Researcher: A phenylalanine near the end of the target's chain marks this site, with leucines, an isoleucine and charged residues nearby. The target is an archaeal Nudix hydrolase domain-containing protein: MKKSSEHDELRPDREYPNAPRIGVGGVIIKEGRILMIKRAFEPGAGKWSIPGGMVEVGERLSEACAREVEEETGLEVEVLELINVFDMIDKDDQGRVQYHYVLVDFLAKPVGGAEKMSAEATEMKWVTHQEAKSLDMTKTARKAIEELFGGSVH

The starting design, our current lead, is an 87-residue minibinder: MIDLSPLTPDGGSLQERAVDRRGDTLYVMAAVRSDEEEGMIYARILVFIKDADGEETPERVDLEAPLDDFDDLLEQIEDAIEDFIAR

In silico complex, binder last:
Amino acid sequence: MKKSSEHDELRPDREYPNAPRIGVGGVIIKEGRILMIKRAFEPGAGKWSIPGGMVEVGERLSEACAREVEEETGLEVEVLELINVFDMIDKDDQGRVQYHYVLVDFLAKPVGGAEKMSAEATEMKWVTHQEAKSLDMTKTARKAIEELFGGSVH
Amino acid sequence: MIDLSPLTPDGGSLQERAVDRRGDTLYVMAAVRSDEEEGMIYARILVFIKDADGEETPERVDLEAPLDDFDDLLEQIEDAIEDFIAR
Repeated sequence: MKKSSEHDELRPDREYPNAPRIGVGGVIIKEGRILMIKRAFEPGAGKWSIPGGMVEVGERLSEACAREVEEETGLEVEVLELINVFDMIDKDDQGRVQYHYVLVDFLAKPVGGAEKMSAEATEMKWVTHQEAKSLDMTKTARKAIEELFGGSVH
Repeated sequence: MIDLSPLTPDGGSLQERAVDRRGDTLYVMAAVRSDEEEGMIYARILVFIKDADGEETPERVDLEAPLDDFDDLLEQIEDAIEDFIAR
């Protein structure tokens, strides 16, 4: 049983977009540990992810990454390098594009601020790579972390 | 004395802390993956070098060996880490 489509207008940019949306994520490392957040809301509520969000008109990608990290975690970060870029395209059962994101992930390190969890997360913790592999992570966070550790796009 | 036992031909990762000859702290993160179609096994080592001012600088080493010679890959990993410690 499908949800009524009459509420899709209350969630602009999530379903059946008229253009791809650009998202950024930050794999933040300090003293060999990765900062993970547990998502409060759908999509992926209750799953672990990396901090991130949507690029705003007029922002460079690294600026968006640093801004989203600070908003979600309180940390000021220096963006160090690009990890990956990938498409996330989901189609409904009629072949229509239901979601379309371009996701850009960066490696970053803290340079200031103080950890303060946003309302968008229920937990925040620093984990080793091995600990991260045992977490129930979003697919996008898993892609970013594994790419950083030598996963190949091609 | 870095314990490489977490690394296996099927994968794995390790994390270790060391101090180099200059007294900088090294946060070593290494991971292994195999590519059975190519018959190769790969390692990536990330070293975050924390200097006296507390600044962490990343370094990266990528290594490879034939899948049937995992011991060679482990030796390369050990050598790379020892090179960082000896800097």

Modeller: It meets the target with four strands. All structures and binding effects here are computed predictions, not measurements.

Researcher: Does binding get worse or better with arginine in place of Phe48, on the binder's third strand?

Modeller: Far worse, most likely. Phe48 rests against target Ile29 and Leu107, and with arginine no reliable binding pose emerges. That hydrophobic patch probably cannot accommodate a charge.

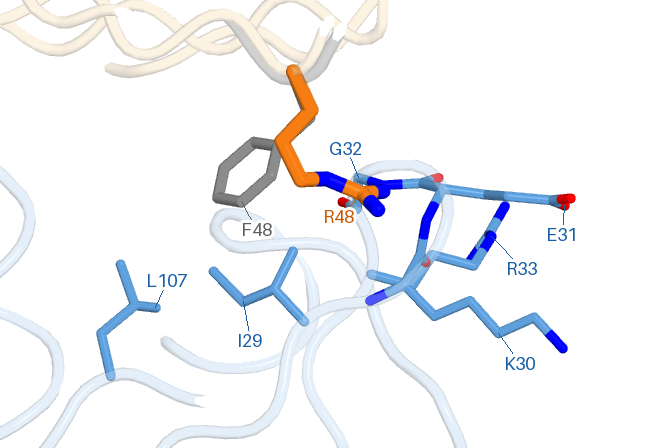
Arginine (orange) in place of Phe48 (gray), overlaid on the lead's pose, with target residues including Ile29 and Leu107 in blue. These views use one predicted model apiece and draw its polar contacts as dashes; the discussion ignores those that don't recur across predictions.

Researcher: Does tyrosine in place of Arg44, on the same strand, improve binding, or is it a liability?

Modeller: It's a severe predicted liability. Arg44 hydrogen-bonds to the backbone of target Leu148 and lies against Phe149, the phenylalanine you mention. This candidate has no dependable placement, perhaps because a rigid ring cannot reproduce arginine's flexible reach.

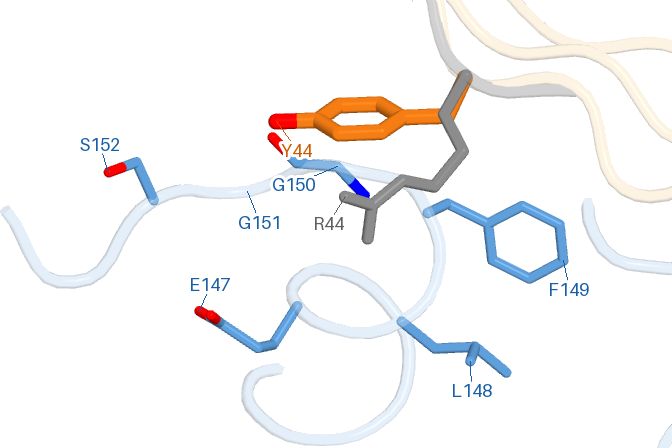
Tyrosine in place of Arg44, overlaid on the lead's pose near target Leu148 and Phe149.

Researcher: Will asparagine in place of Phe48 let the binder engage more strongly?

Modeller: No, far less strongly, by prediction. The docking becomes uncertain. Asparagine is presumably too small and polar to cover target Ile29 and Leu107.

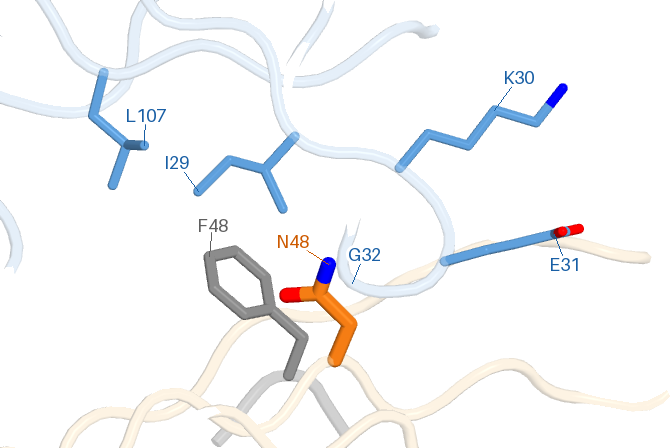
Asparagine in place of Phe48, near target Ile29 and Leu107.

Researcher: Is binding worse or better with valine in place of Pro58, on the fourth strand?

Modeller: Worse, most likely. Proline sits against target Leu80, whereas valine only grazes target Glu81 and Leu107. Despite some new contacts elsewhere, binder Lys50 and Glu55 lose their salt bridges to target Glu31 and Lys109, respectively. Proline's rigidity may help position those neighbours.

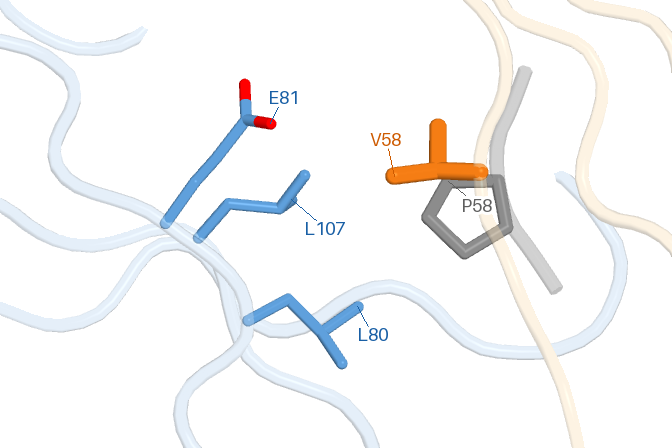
Valine in place of Pro58, near target Leu80, Glu81 and Leu107.

Researcher: Is lysine in place of Gln15, on the first strand, an improvement or a liability?

Modeller: A major liability, as modelled. Gln15 hydrogen-bonds to the backbone of target Gly32 and fits against that residue and Thr128. Lysine yields no convincing complex, suggesting that a neutral amide fits here better than a longer, charged chain.

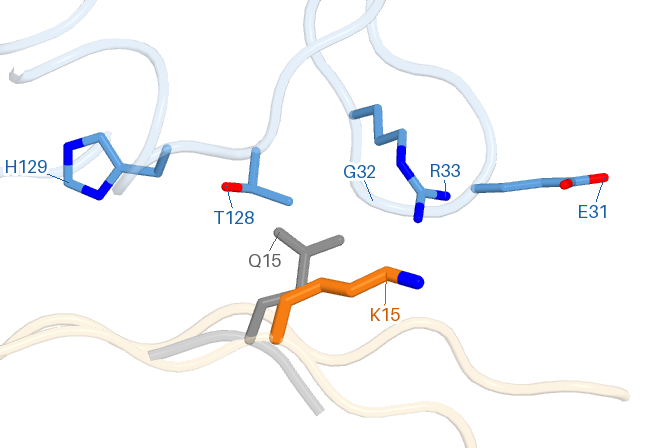
Lysine in place of Gln15, near target Gly32 and Thr128.

Researcher: Will glutamine in place of Arg60, on the fourth strand, strengthen engagement?

Modeller: No, expect it to be much weaker. Arg60 forms a salt bridge with target Glu81, which neutral glutamine cannot do. That loss may explain why no trustworthy pose remains.

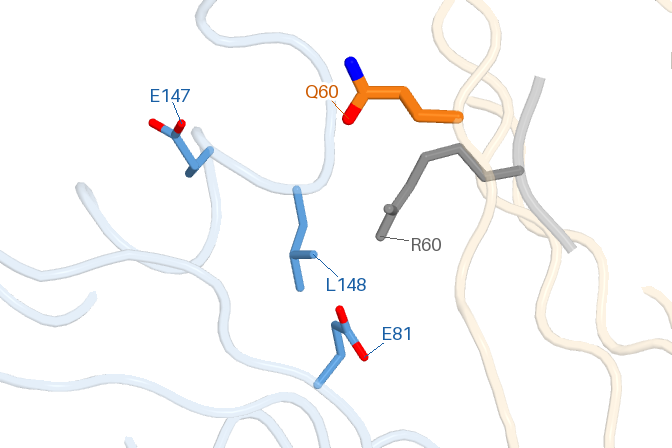
Glutamine in place of Arg60, near target Glu81.

Researcher: Does binding get worse or better with glycine in place of Leu46, on the third strand?

Modeller: Much worse, most likely. Leu46 nestles against target Leu148 and Phe149, and without it the binder's placement is uncertain. Glycine removes the hydrophobic side chain and may also loosen the strand.

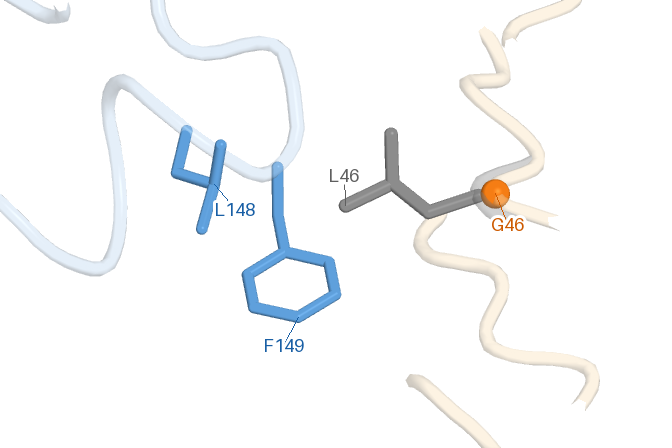
Glycine in place of Leu46, overlaid on the lead's pose near target Leu148 and Phe149.

Researcher: Does leucine in place of Phe48 help binding or hurt it?

Modeller: It is predicted to hurt badly, with no clear docking. Leucine is hydrophobic too, so target Ile29 and Leu107 seem to need the ring's size or flat shape as well.

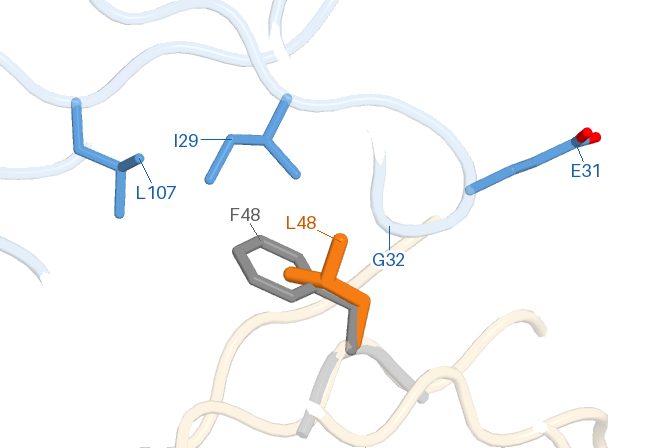
Leucine in place of Phe48, near target Ile29 and Leu107.

Researcher: Will tyrosine in place of Phe48 make the binder hold more strongly?

Modeller: No, far less strongly, as computed. The ring is retained, yet the pose is unreliable. The added hydroxyl may crowd the patch at target Ile29 and Leu107, or be buried without a partner.

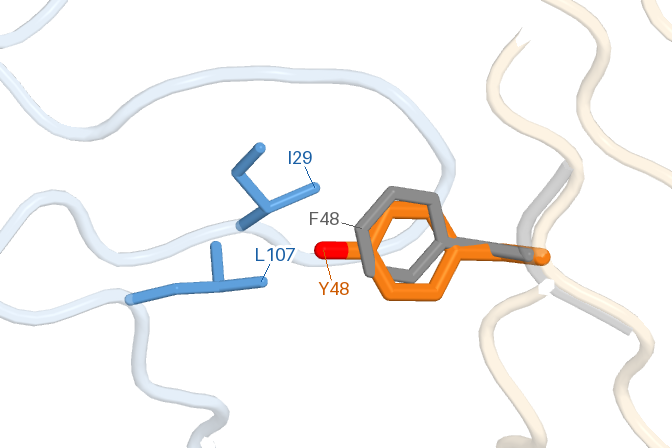
Tyrosine in place of Phe48, overlaid on the lead's pose near target Ile29 and Leu107.

Researcher: Is binding worse or better with glutamate in place of Ser13, on the first strand?

Modeller: Worse, most likely. Serine hydrogen-bonds to target His129 and Gln130 and leans on the histidine. Glutamate keeps only the His129 bond, while adding a salt bridge to target Lys133. Elsewhere, binder Arg44 gains a hydrogen bond, but binder Met29 loses touch with target Ile29, and binder Ala31 with target Phe149. The lost packing may outweigh the gains.

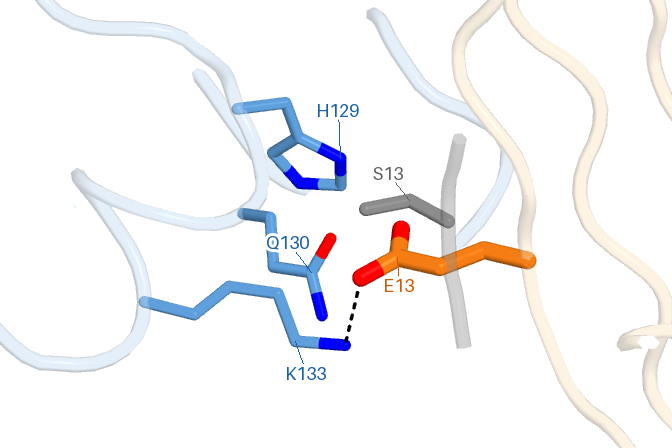
Glutamate in place of Ser13, near target His129, Gln130 and Lys133.

Researcher: Does aspartate in place of Glu56, on the fourth strand, improve binding, or is it a liability?

Modeller: It's a large predicted liability. Glu56 lies against target Lys30 and Glu31, hydrogen-bonding to the latter's backbone despite their like charges. Its own backbone bonds to target Lys109. Aspartate merely brushes Lys109, and binder Glu55 loses its salt bridge there. The charge is unchanged, so the shorter reach is probably responsible.

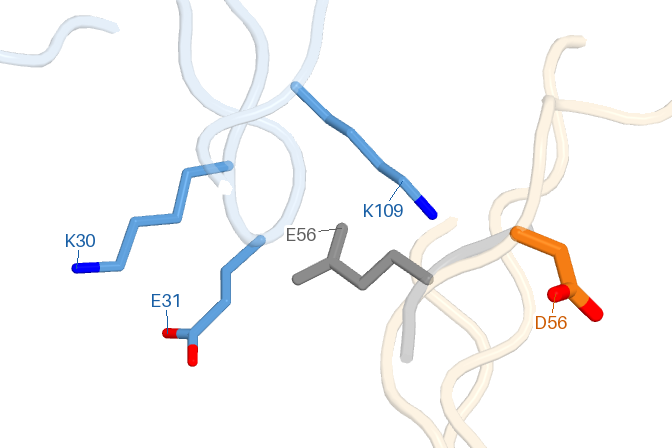
Aspartate in place of Glu56, near target Lys30, Glu31 and Lys109.

Researcher: Will arginine in place of Glu56 let the binder engage more strongly?

Modeller: No, far less strongly, by prediction. Reversing the charge should remove any repulsion from target Glu31, but arginine finds no lasting contact and the binder docks differently. Glutamate's fit apparently matters more than that repulsion.

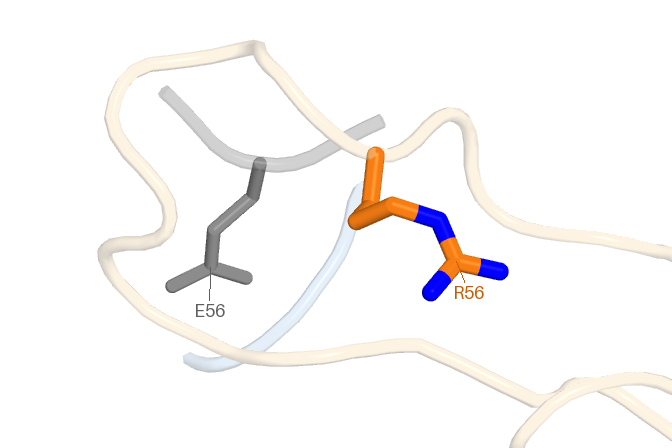
Arginine in place of Glu56, with the old binder overlaid on the new pose and no target residue close enough to draw.

Researcher: Does binding get worse or better with valine in place of Arg60?

Modeller: Far worse, most likely, and the candidate has no credible pose. Valine generally suits strands but, like glutamine, offers target Glu81 no positive charge, which again suggests that the salt bridge matters.

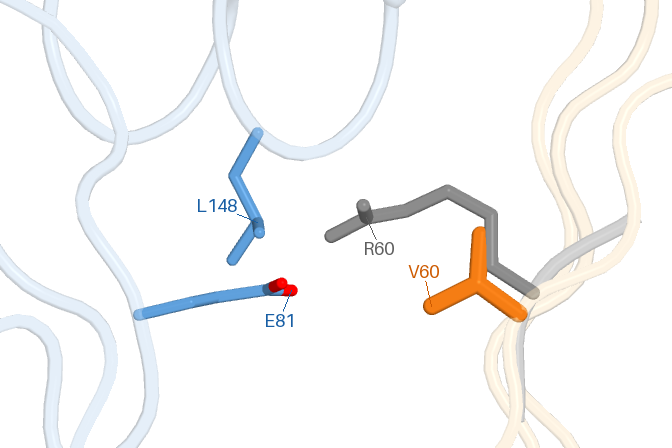
Valine in place of Arg60, near target Glu81 and Leu148.

Researcher: Is threonine in place of Ser13 an improvement or a liability?

Modeller: It improves predicted binding, and this candidate becomes the current lead. Threonine keeps the hydrogen bond to target Gln130 and loses the one to His129, but rests against both His129 and Lys133. Its extra methyl group plausibly adds packing without glutamate's length or charge.

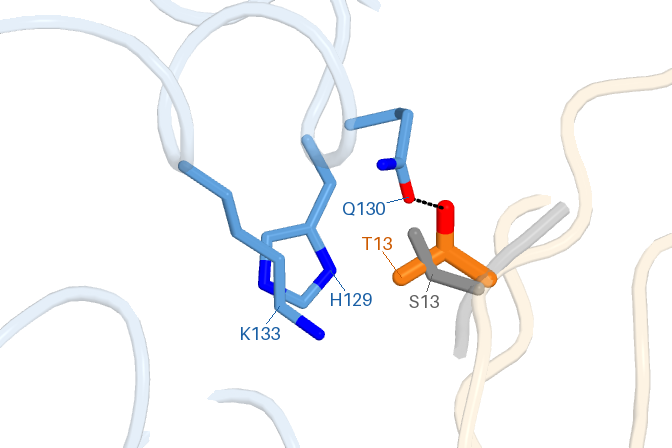
Threonine in place of Ser13, near target His129, Gln130 and Lys133.

Researcher: With Thr13 kept, will histidine in place of Arg33, on the binder's second strand, strengthen engagement?

Modeller: Yes, it is expected to, and the mutation joins the current lead. Both side chains hydrogen-bond to the backbone of target Gly150 and lie against Gly150 and Gly151, so the contacts don't explain the gain.

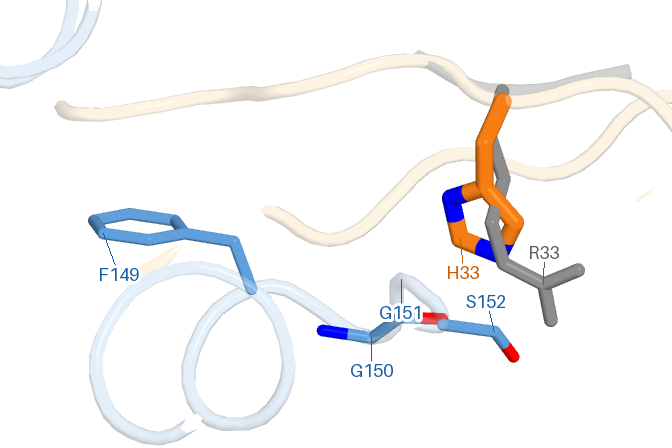
Histidine in place of binder Arg33, near target Gly150 and Gly151.

Researcher: On that lead, is binding worse or better with tyrosine in place of Glu56?

Modeller: Far worse, most likely. No dependable complex emerges. A bulky ring probably cannot copy glutamate's fit against target Lys30 and the backbone of Glu31.

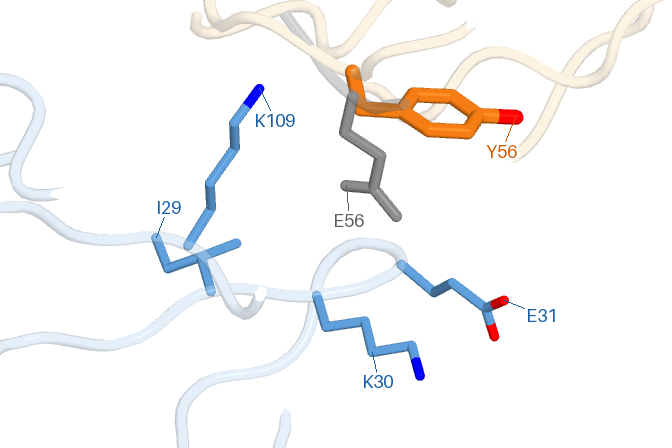
Tyrosine in place of Glu56, overlaid on the lead's pose near target Lys30, Glu31 and Lys109.

Researcher: Which design comes out best overall?

Modeller: The one with threonine in place of Ser13 and histidine in place of Arg33. Its interface is confidently modelled, and its predicted binding is far better than the starting design's: MIDLSPLTPDGGTLQERAVDRRGDTLYVMAAVHSDEEEGMIYARILVFIKDADGEETPERVDLEAPLDDFDDLLEQIEDAIEDFIAR

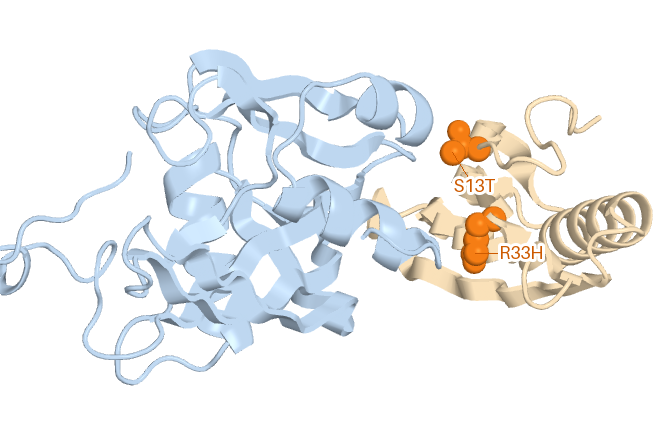
The final complex, target pale blue and binder pale orange, with binder Thr13 and His33 as orange spheres.

Researcher: What does this target want from a binder?

Modeller: The predictions favor a closely fitted hydrophobic centre, with binder Phe48 on target Ile29 and Leu107, and binder Leu46 on target Leu148 and Phe149. Binder Met29 and Ala31 also touch this patch, though no candidate tests them.

Around it, they favor binder side chains that hydrogen-bond to the target's backbone: Gln15, His33, Arg44 and Glu56. They also favor compact, polar Thr13 beside target Gln130, rigid Pro58 on target Leu80, and positive Arg60 opposite target Glu81.

They argue against stripping Leu46's side chain, neutralizing Arg60, or trading packing for a salt bridge at position 13. At Phe48 and Glu56, they disfavor even close chemical relatives.